# Side-chain recognition between a minibinder and a TfoX domain protein

The target was a bacterial TfoX N-terminal domain-containing protein.

Target sequence: MPKPSEQAKAAFTKLVPVEPAVTMRPMFGNLAAFVNGNMFAGLFGEDLFVRLPDDQSAPIRKQGGRDFEPMPGHAMKGYVTVPYTWRSKPRATQTWIAASLHFARGLPPKAAAGKKQAAAKKPTGRK

Starting binder sequence: SEEEIEEEKRKFYKEVLEFFLISMKKKFDSVLNEEQKKQVEIVQKIFDEGKYEDAIEYARQFPYLKKVLDEIIDFLYYFVEPKFPQ

This is the structural model for those sequences.
């Protein structure tokens, strides 16, 4: 999997809103942003993707956004790439991240995955 | 239902293996040594038989394959959001 540069990670981090419900998580060389446990934006190599449903993606697509397709033939439903110029256009990029955060904030909260797995391993004569 | 959970798990592992095999194919001649090439070919064979959990278990025996596979699993888990735990 491609790894983002330190410059790309720093630029992305500056664009993500700082709020108690918003967290950043490294994903094995990539970096992603979550709200209440739901991912809404992240890096894949030098590309920035955001989570937007199809009916909310027209503005970013008019600016050159495309389906996020990390592997050929494997488009991720509900995710769009931000145009490649996202680092030189921070205000436009912030608008797309904010739209994604607004959408994702309305999703049902998700529990932290690691805590659930730890609880599932507790021995008590499990079936 | 347990049948629905098992089917979702099977679909997720199938997608993981598809990503894995595409990734390994791109690096087959330039990155992999001969032993790793044989290991990837075996993963492909098990995948073609529809035994996705077995293919994952096999690949995880080898450090480089395990590293790549586990990265793909972690990455896809957040996009697909399967209902079953890892």
């Amino acid at each position: 999997m491609p790894k983002p540069s330190e410059q790309a990670k720093a630029a992305f981090t500056k664009l993500v809103p700082v709020e108690p419900a918003v967290t950043m998580r490294p994903m094995f060389g990539n970096l992603a942003a979550f709200v209440n446990g739901n991912m809404f934006a992240g890096l894949f190599g030098e590309d920035l993707f955001v989570r937007l449903p199809d009916d909310q993606s027209a503005p970013i697509r008019k600016q050159g956004g495309r389906d996020f397709e990390p592997m050929p033939g494997h488009a991720m439903k509900g995710y769009v790439t931000v145009p490649y110029t996202w680092r030189s256009k921070p205000r436009a990029t912030q608008t797309w991240i904010a739209a994604s955060l607004h959408f994702a904030r309305g999703l049902p909260p998700k529990a932290a995955a690691g805590k659930k797995q730890a609880a599932a391993k507790k021995p008590t004569g499990r079936k | 239902s347990e049948e629905e959970i098992e089917e979702e798990k099977r679909k997720f592992y199938k997608e993981v293996l598809e990503f894995f095999l595409i990734s390994m194919k791109k690096k087959f001649d330039s990155v992999l040594n001969e032993e790793q090439k044989k290991q990837v070919e075996i993963v492909q064979k098990i995948f073609d038989e529809g035994k996705y959990e077995d293919a994952i278990e096999y690949a995880r025996q080898f450090p480089y394959l395990k590293k790549v596979l586990d990265e793909i699993i972690d990455f896809l888990y957040y996009f697909v959001e399967p209902k079953f735990p890892q």

All structures and binding outcomes here are a computer model's predictions, not measurements.

## The hydrophobic faces of helices 1 and 4

The first mutant combined F19L in binder helix 1 with Y78S in helix 4 and was predicted to impair binding relative to the starting design. Binder F19 had rested against target P70 and M71, while binder Y78 had hydrogen-bonded to target R25 and lain against M27, F34 and M39. The mutant could not be placed reliably on the target. Loss of aromatic surface was a likely cause, though the two substitutions could not be weighed separately.

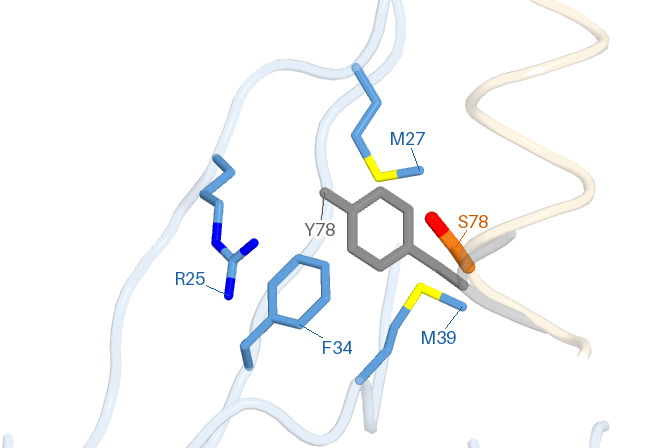
Y78S beside target R25, M27, F34 and M39, with the old side chain in gray, the new one in orange and target residues in blue. In every panel, a dashed line is a polar contact in that particular model; the description keeps to bonds found in a majority of the models.

Pairing I22T in helix 1 with F79E in helix 4 also impaired predicted binding. Binder I22 had touched target M71, and binder F79 had occupied a pocket formed by target M39, F49, F68, M76 and Y79. No dependable bound arrangement emerged. Burying a carboxylate in that nonpolar pocket would probably be costly, but the more polar threonine may have contributed.

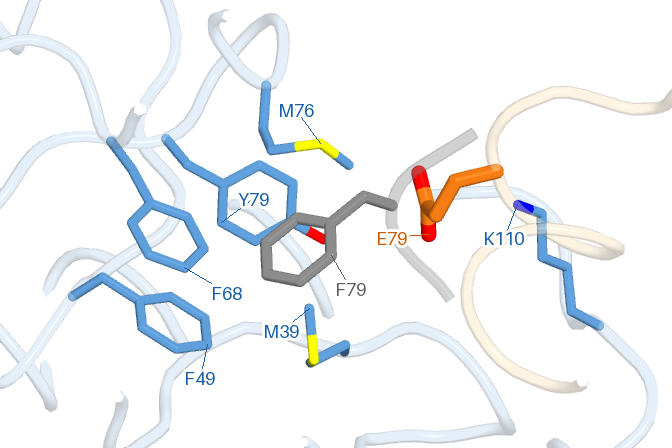
F79E with target M39, F49, F68, M76, Y79 and K110.

E71R and F79M, both in helix 4, together left predicted binding about the same, so the starting design remained the current lead. Binder residue 71 met target F28 with either charge, and the methionine reached the same pocket residues as phenylalanine. Binder I72 gained target M1, while binder F75 lost target F44. The pocket apparently did not require an aromatic ring.

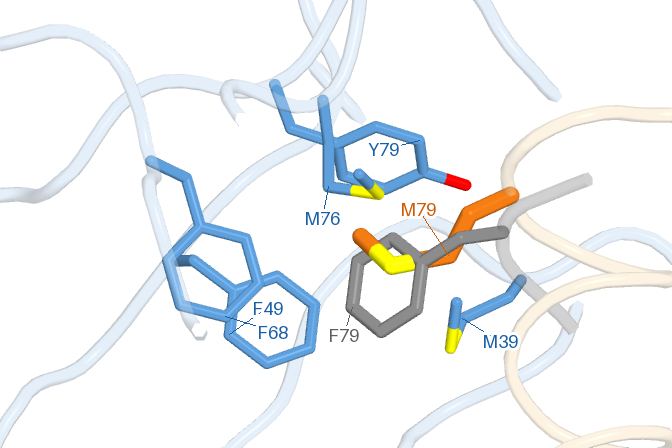
F79M among target M39, F49, F68, M76 and Y79.

On its own, F19L was predicted to impair binding. The phenylalanine had covered target P70 and M71, and with leucine the binder's placement became uncertain. Because leucine is also hydrophobic, the result suggested that this patch needed the breadth or flatness of a ring, a common partner for proline and methionine.

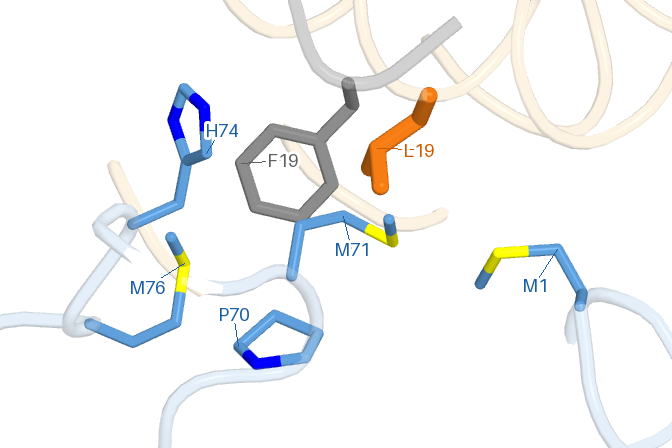
F19L near target M1, P70, M71, H74 and M76.

## Helix 4 at the pocket and its rim

The substitution F79W impaired binding in the prediction. Phenylalanine had fitted among the target's methionines and aromatic rings, whereas tryptophan gave no trustworthy complex from which to read contacts. Its fused rings were plausibly too bulky for the space.

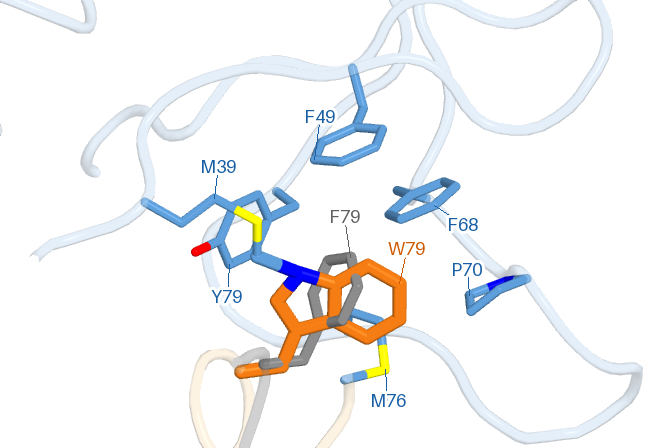
F79W with target M39, F49, F68, P70, M76 and Y79.

The substitution F79L was predicted to improve binding, and this mutant became the current lead. Leucine kept contact with target M39, F68, M76 and Y79 but no longer reached F49, and binder Y78 lost its hydrogen bond to target R25. These losses did not explain the gain. One possibility was that a compact, branched side chain sat more comfortably in the pocket than a ring or the longer methionine.

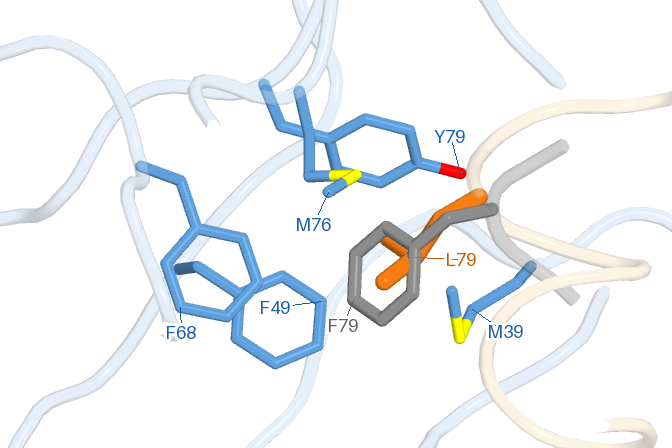
F79L among target M39, F49, F68, M76 and Y79.

D74E, further back along helix 4, made no appreciable difference to predicted binding and was not kept. Both acids formed a salt bridge with target R25. Binder Y77 gained a contact with target A113, and binder Y78 recovered its hydrogen bond to target R25. That bond had now been lost in an improved design and regained without benefit, which suggested that it counted for little.

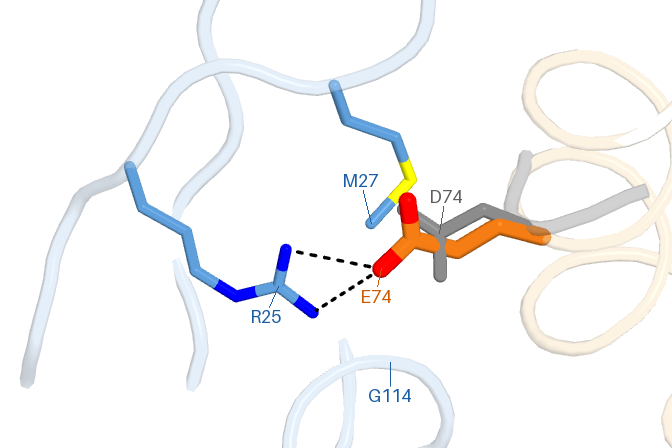
D74E beside target R25, M27 and G114.

## The binder's C-terminal loop

P85L, in the loop after helix 4, improved predicted binding and was carried forward alongside F79L. The proline had made no lasting contact, and the leucine only grazed target Q117. Elsewhere, binder E15 met target H74, binder Y77 met target K110, and binder Y78 gained a backbone hydrogen bond with target Y79, while binder L76 lost target M76. Removing proline's backbone constraint may have let the interface settle differently, with the leucine's own contact playing a minor part.

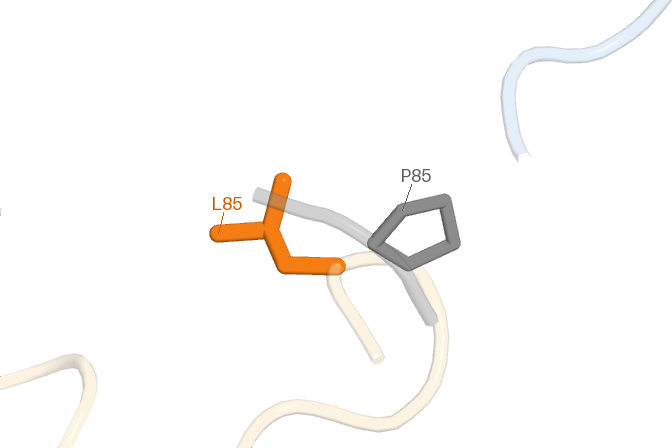
P85L, with no target residue close enough to be drawn.

## Helix 1 along the target loop

The helix 1 pair E15L and I22Y was predicted to improve binding, and both substitutions entered the current lead. Binder L15 stayed against target H74, giving up the hydrogen bond that glutamate had made. Binder Y22 preserved isoleucine's contact with target M71 and extended to P72. Broader nonpolar coverage of this target loop was a reasonable explanation, although neither substitution was tested alone.

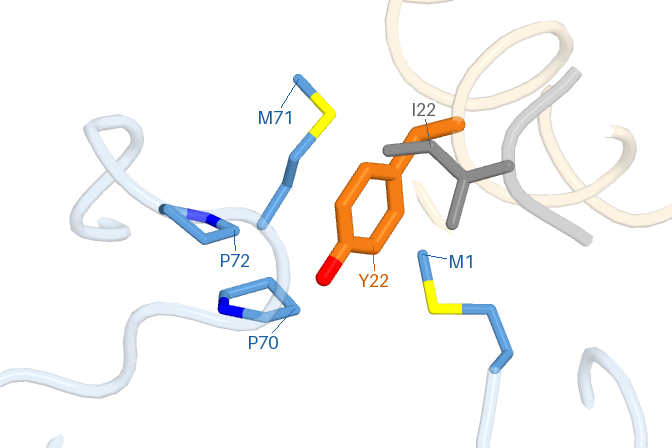
I22Y near target M1, P70, M71 and P72.

With E18K in helix 1 and D54E in helix 3, predicted binding was essentially unchanged, and the current lead stood. Binder E18 had only brushed target M71 and H74, whereas the lysine lay against M71. Binder D54 had formed a salt bridge with target R126, which the glutamate did not maintain. A gain and a loss may have cancelled, or both may have been unimportant.

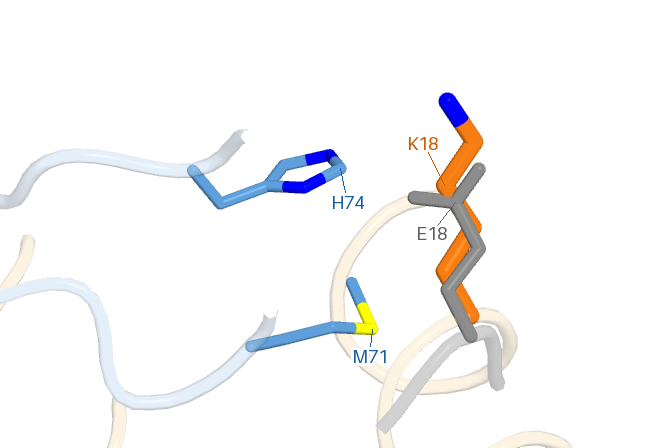
E18K beside target M71 and H74.

## Near the target's basic residues

Y78R in helix 4 was predicted to impair binding. The tyrosine had contacted target M27, F34, M39 and K110 and made the backbone hydrogen bond with target Y79. Arginine retained M27, F34 and M39 but brought its positive charge close to target R25. The binder shifted: its F19 exchanged target M76 for F44, and its Y77 and Q86 both lost hold of target K110. Charge repulsion and loss of the ring probably each played a part.

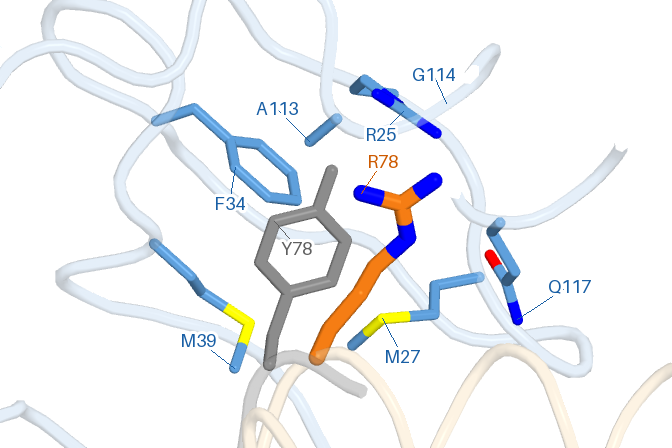
Y78R with target R25, M27, F34, M39, A113, G114 and Q117.

R60W in helix 3 was neutral for predicted binding and was set aside. The arginine had stood near the similarly charged target K121, while tryptophan rested against that lysine, and binder K27 picked up target M1. Relieving an apparent repulsion thus brought no clear benefit, perhaps because charges near the target's tail were exposed to solvent and free to move apart.

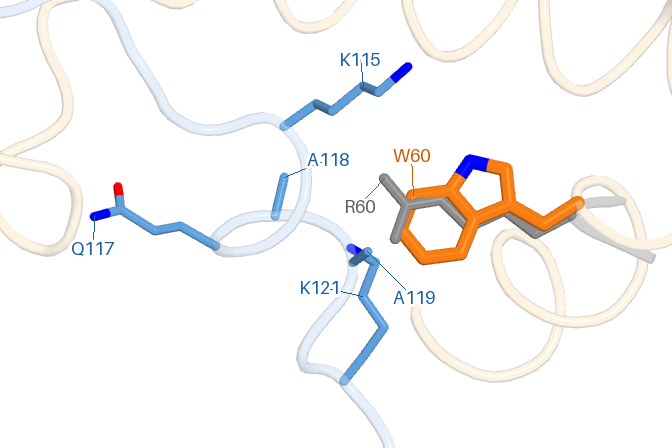
R60W near target K115, Q117, A118, A119 and K121.

## The pocket around binder position 79

A mutant carrying E6Q in helix 1 and L79Y in helix 4 was predicted to impair binding severely. Binder residue 6 had no persistent target contact in either form. The tyrosine kept target M76 and Y79 but lost leucine's contacts with M39 and F68. Binder F75 also lost target F44, and the hydrogen bonds from binder Y78 to target Y79 and from binder Q86 to target K110 disappeared. A poor fit of the larger, hydroxyl-bearing ring seemed the likelier cause, though E6Q could not be excluded.

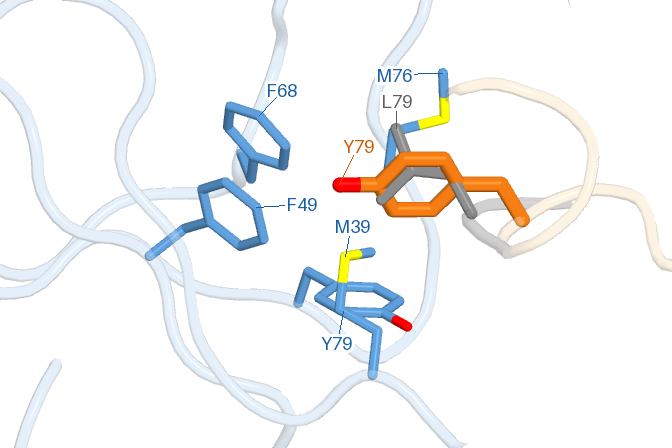
L79Y among target M39, F49, F68, M76 and Y79.

Combining Y13R in helix 1 with L79F also greatly impaired predicted binding. Neither residue at binder position 13 engaged the target consistently. The restored phenylalanine reached target F49 as well as all of leucine's partners, while binder Q86 lost its hydrogen bond to target K110. The direction agreed with the earlier preference for leucine, but the contacts did not account for the size of the drop. Y13R might have added to it by disturbing the binder's own fold.

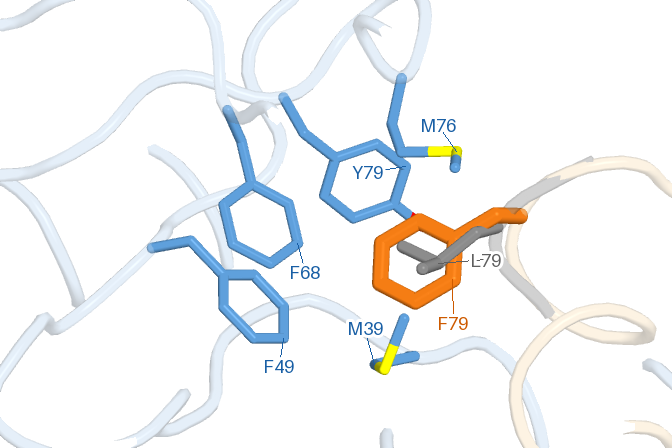
L79F with target M39, F49, F68, M76 and Y79.

## The contact surfaces of helices 3 and 1

E57D in helix 3 left predicted binding much as it was and was not adopted. The glutamate had formed a salt bridge with target R126, and the shorter aspartate found no stable partner. As at binder position 54, an ion pair with this arginine appeared dispensable.

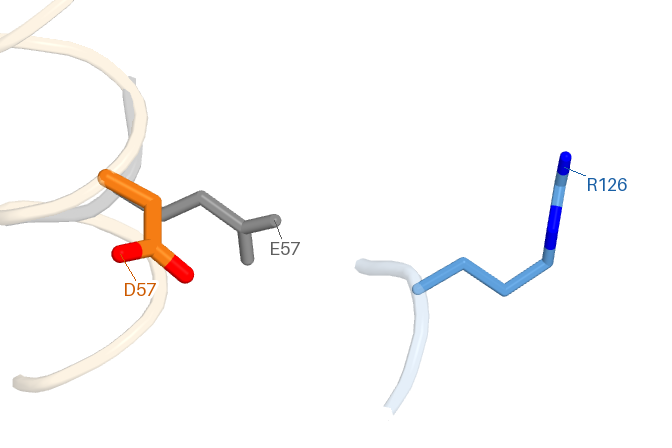
E57D beside target R126.

F19S in helix 1 was predicted to impair binding. In the current lead, the ring had spanned target M1, P70, M71 and M76, whereas serine made only glancing contact with M1 and M71. Together with F19L, this pointed to a need for a broad nonpolar side chain at this position.

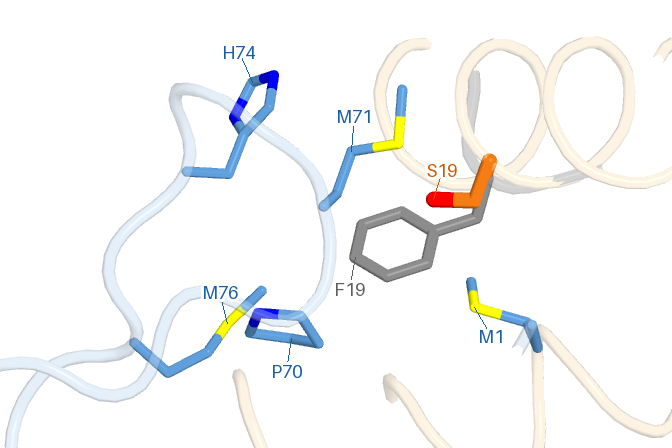
F19S near target M1, P70, M71, H74 and M76.

## The interface as a whole

The best design carried E15L, I22Y, F79L and P85L, which together were predicted to improve binding greatly over the starting design.

Final binder sequence: SEEEIEEEKRKFYKLVLEFFLYSMKKKFDSVLNEEQKKQVEIVQKIFDEGKYEDAIEYARQFPYLKKVLDEIIDFLYYLVEPKFLQ

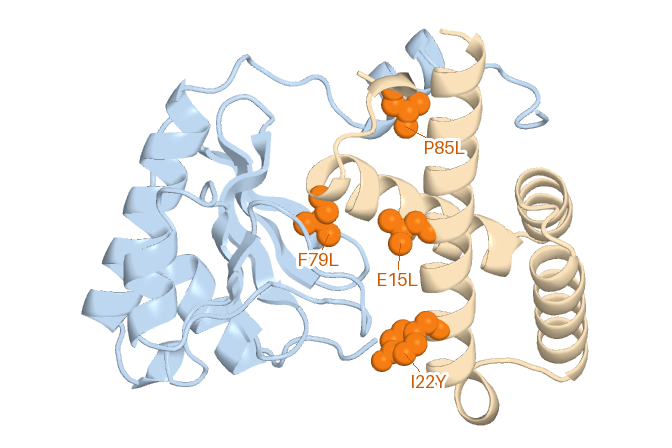
The final complex, with the target in pale blue, the binder in pale orange and the side chains that differ from the start as orange spheres.

The predictions favored a largely hydrophobic interface carried by binder helices 4 and 1. At binder position 79, a compact leucine best suited the pocket of target M39, F68, M76 and Y79. Tyrosine was preferred at binder position 78, over target M27, F34 and M39, and phenylalanine at binder position 19, against target P70 and M71. Binder L15 and Y22 were favored as a pair along the target loop, as was leucine over proline at binder position 85. Binder F75, Y77 and E81 also sat in the interface but were never varied.

The predictions argued against aromatic rings at binder position 79, and probably an acid there too, as well as smaller side chains at position 19 and a positive charge at position 78 beside target R25. Adjusting the charged contacts of helix 3 offered little, so the predicted priority was a close nonpolar fit to the target's methionine-rich surface.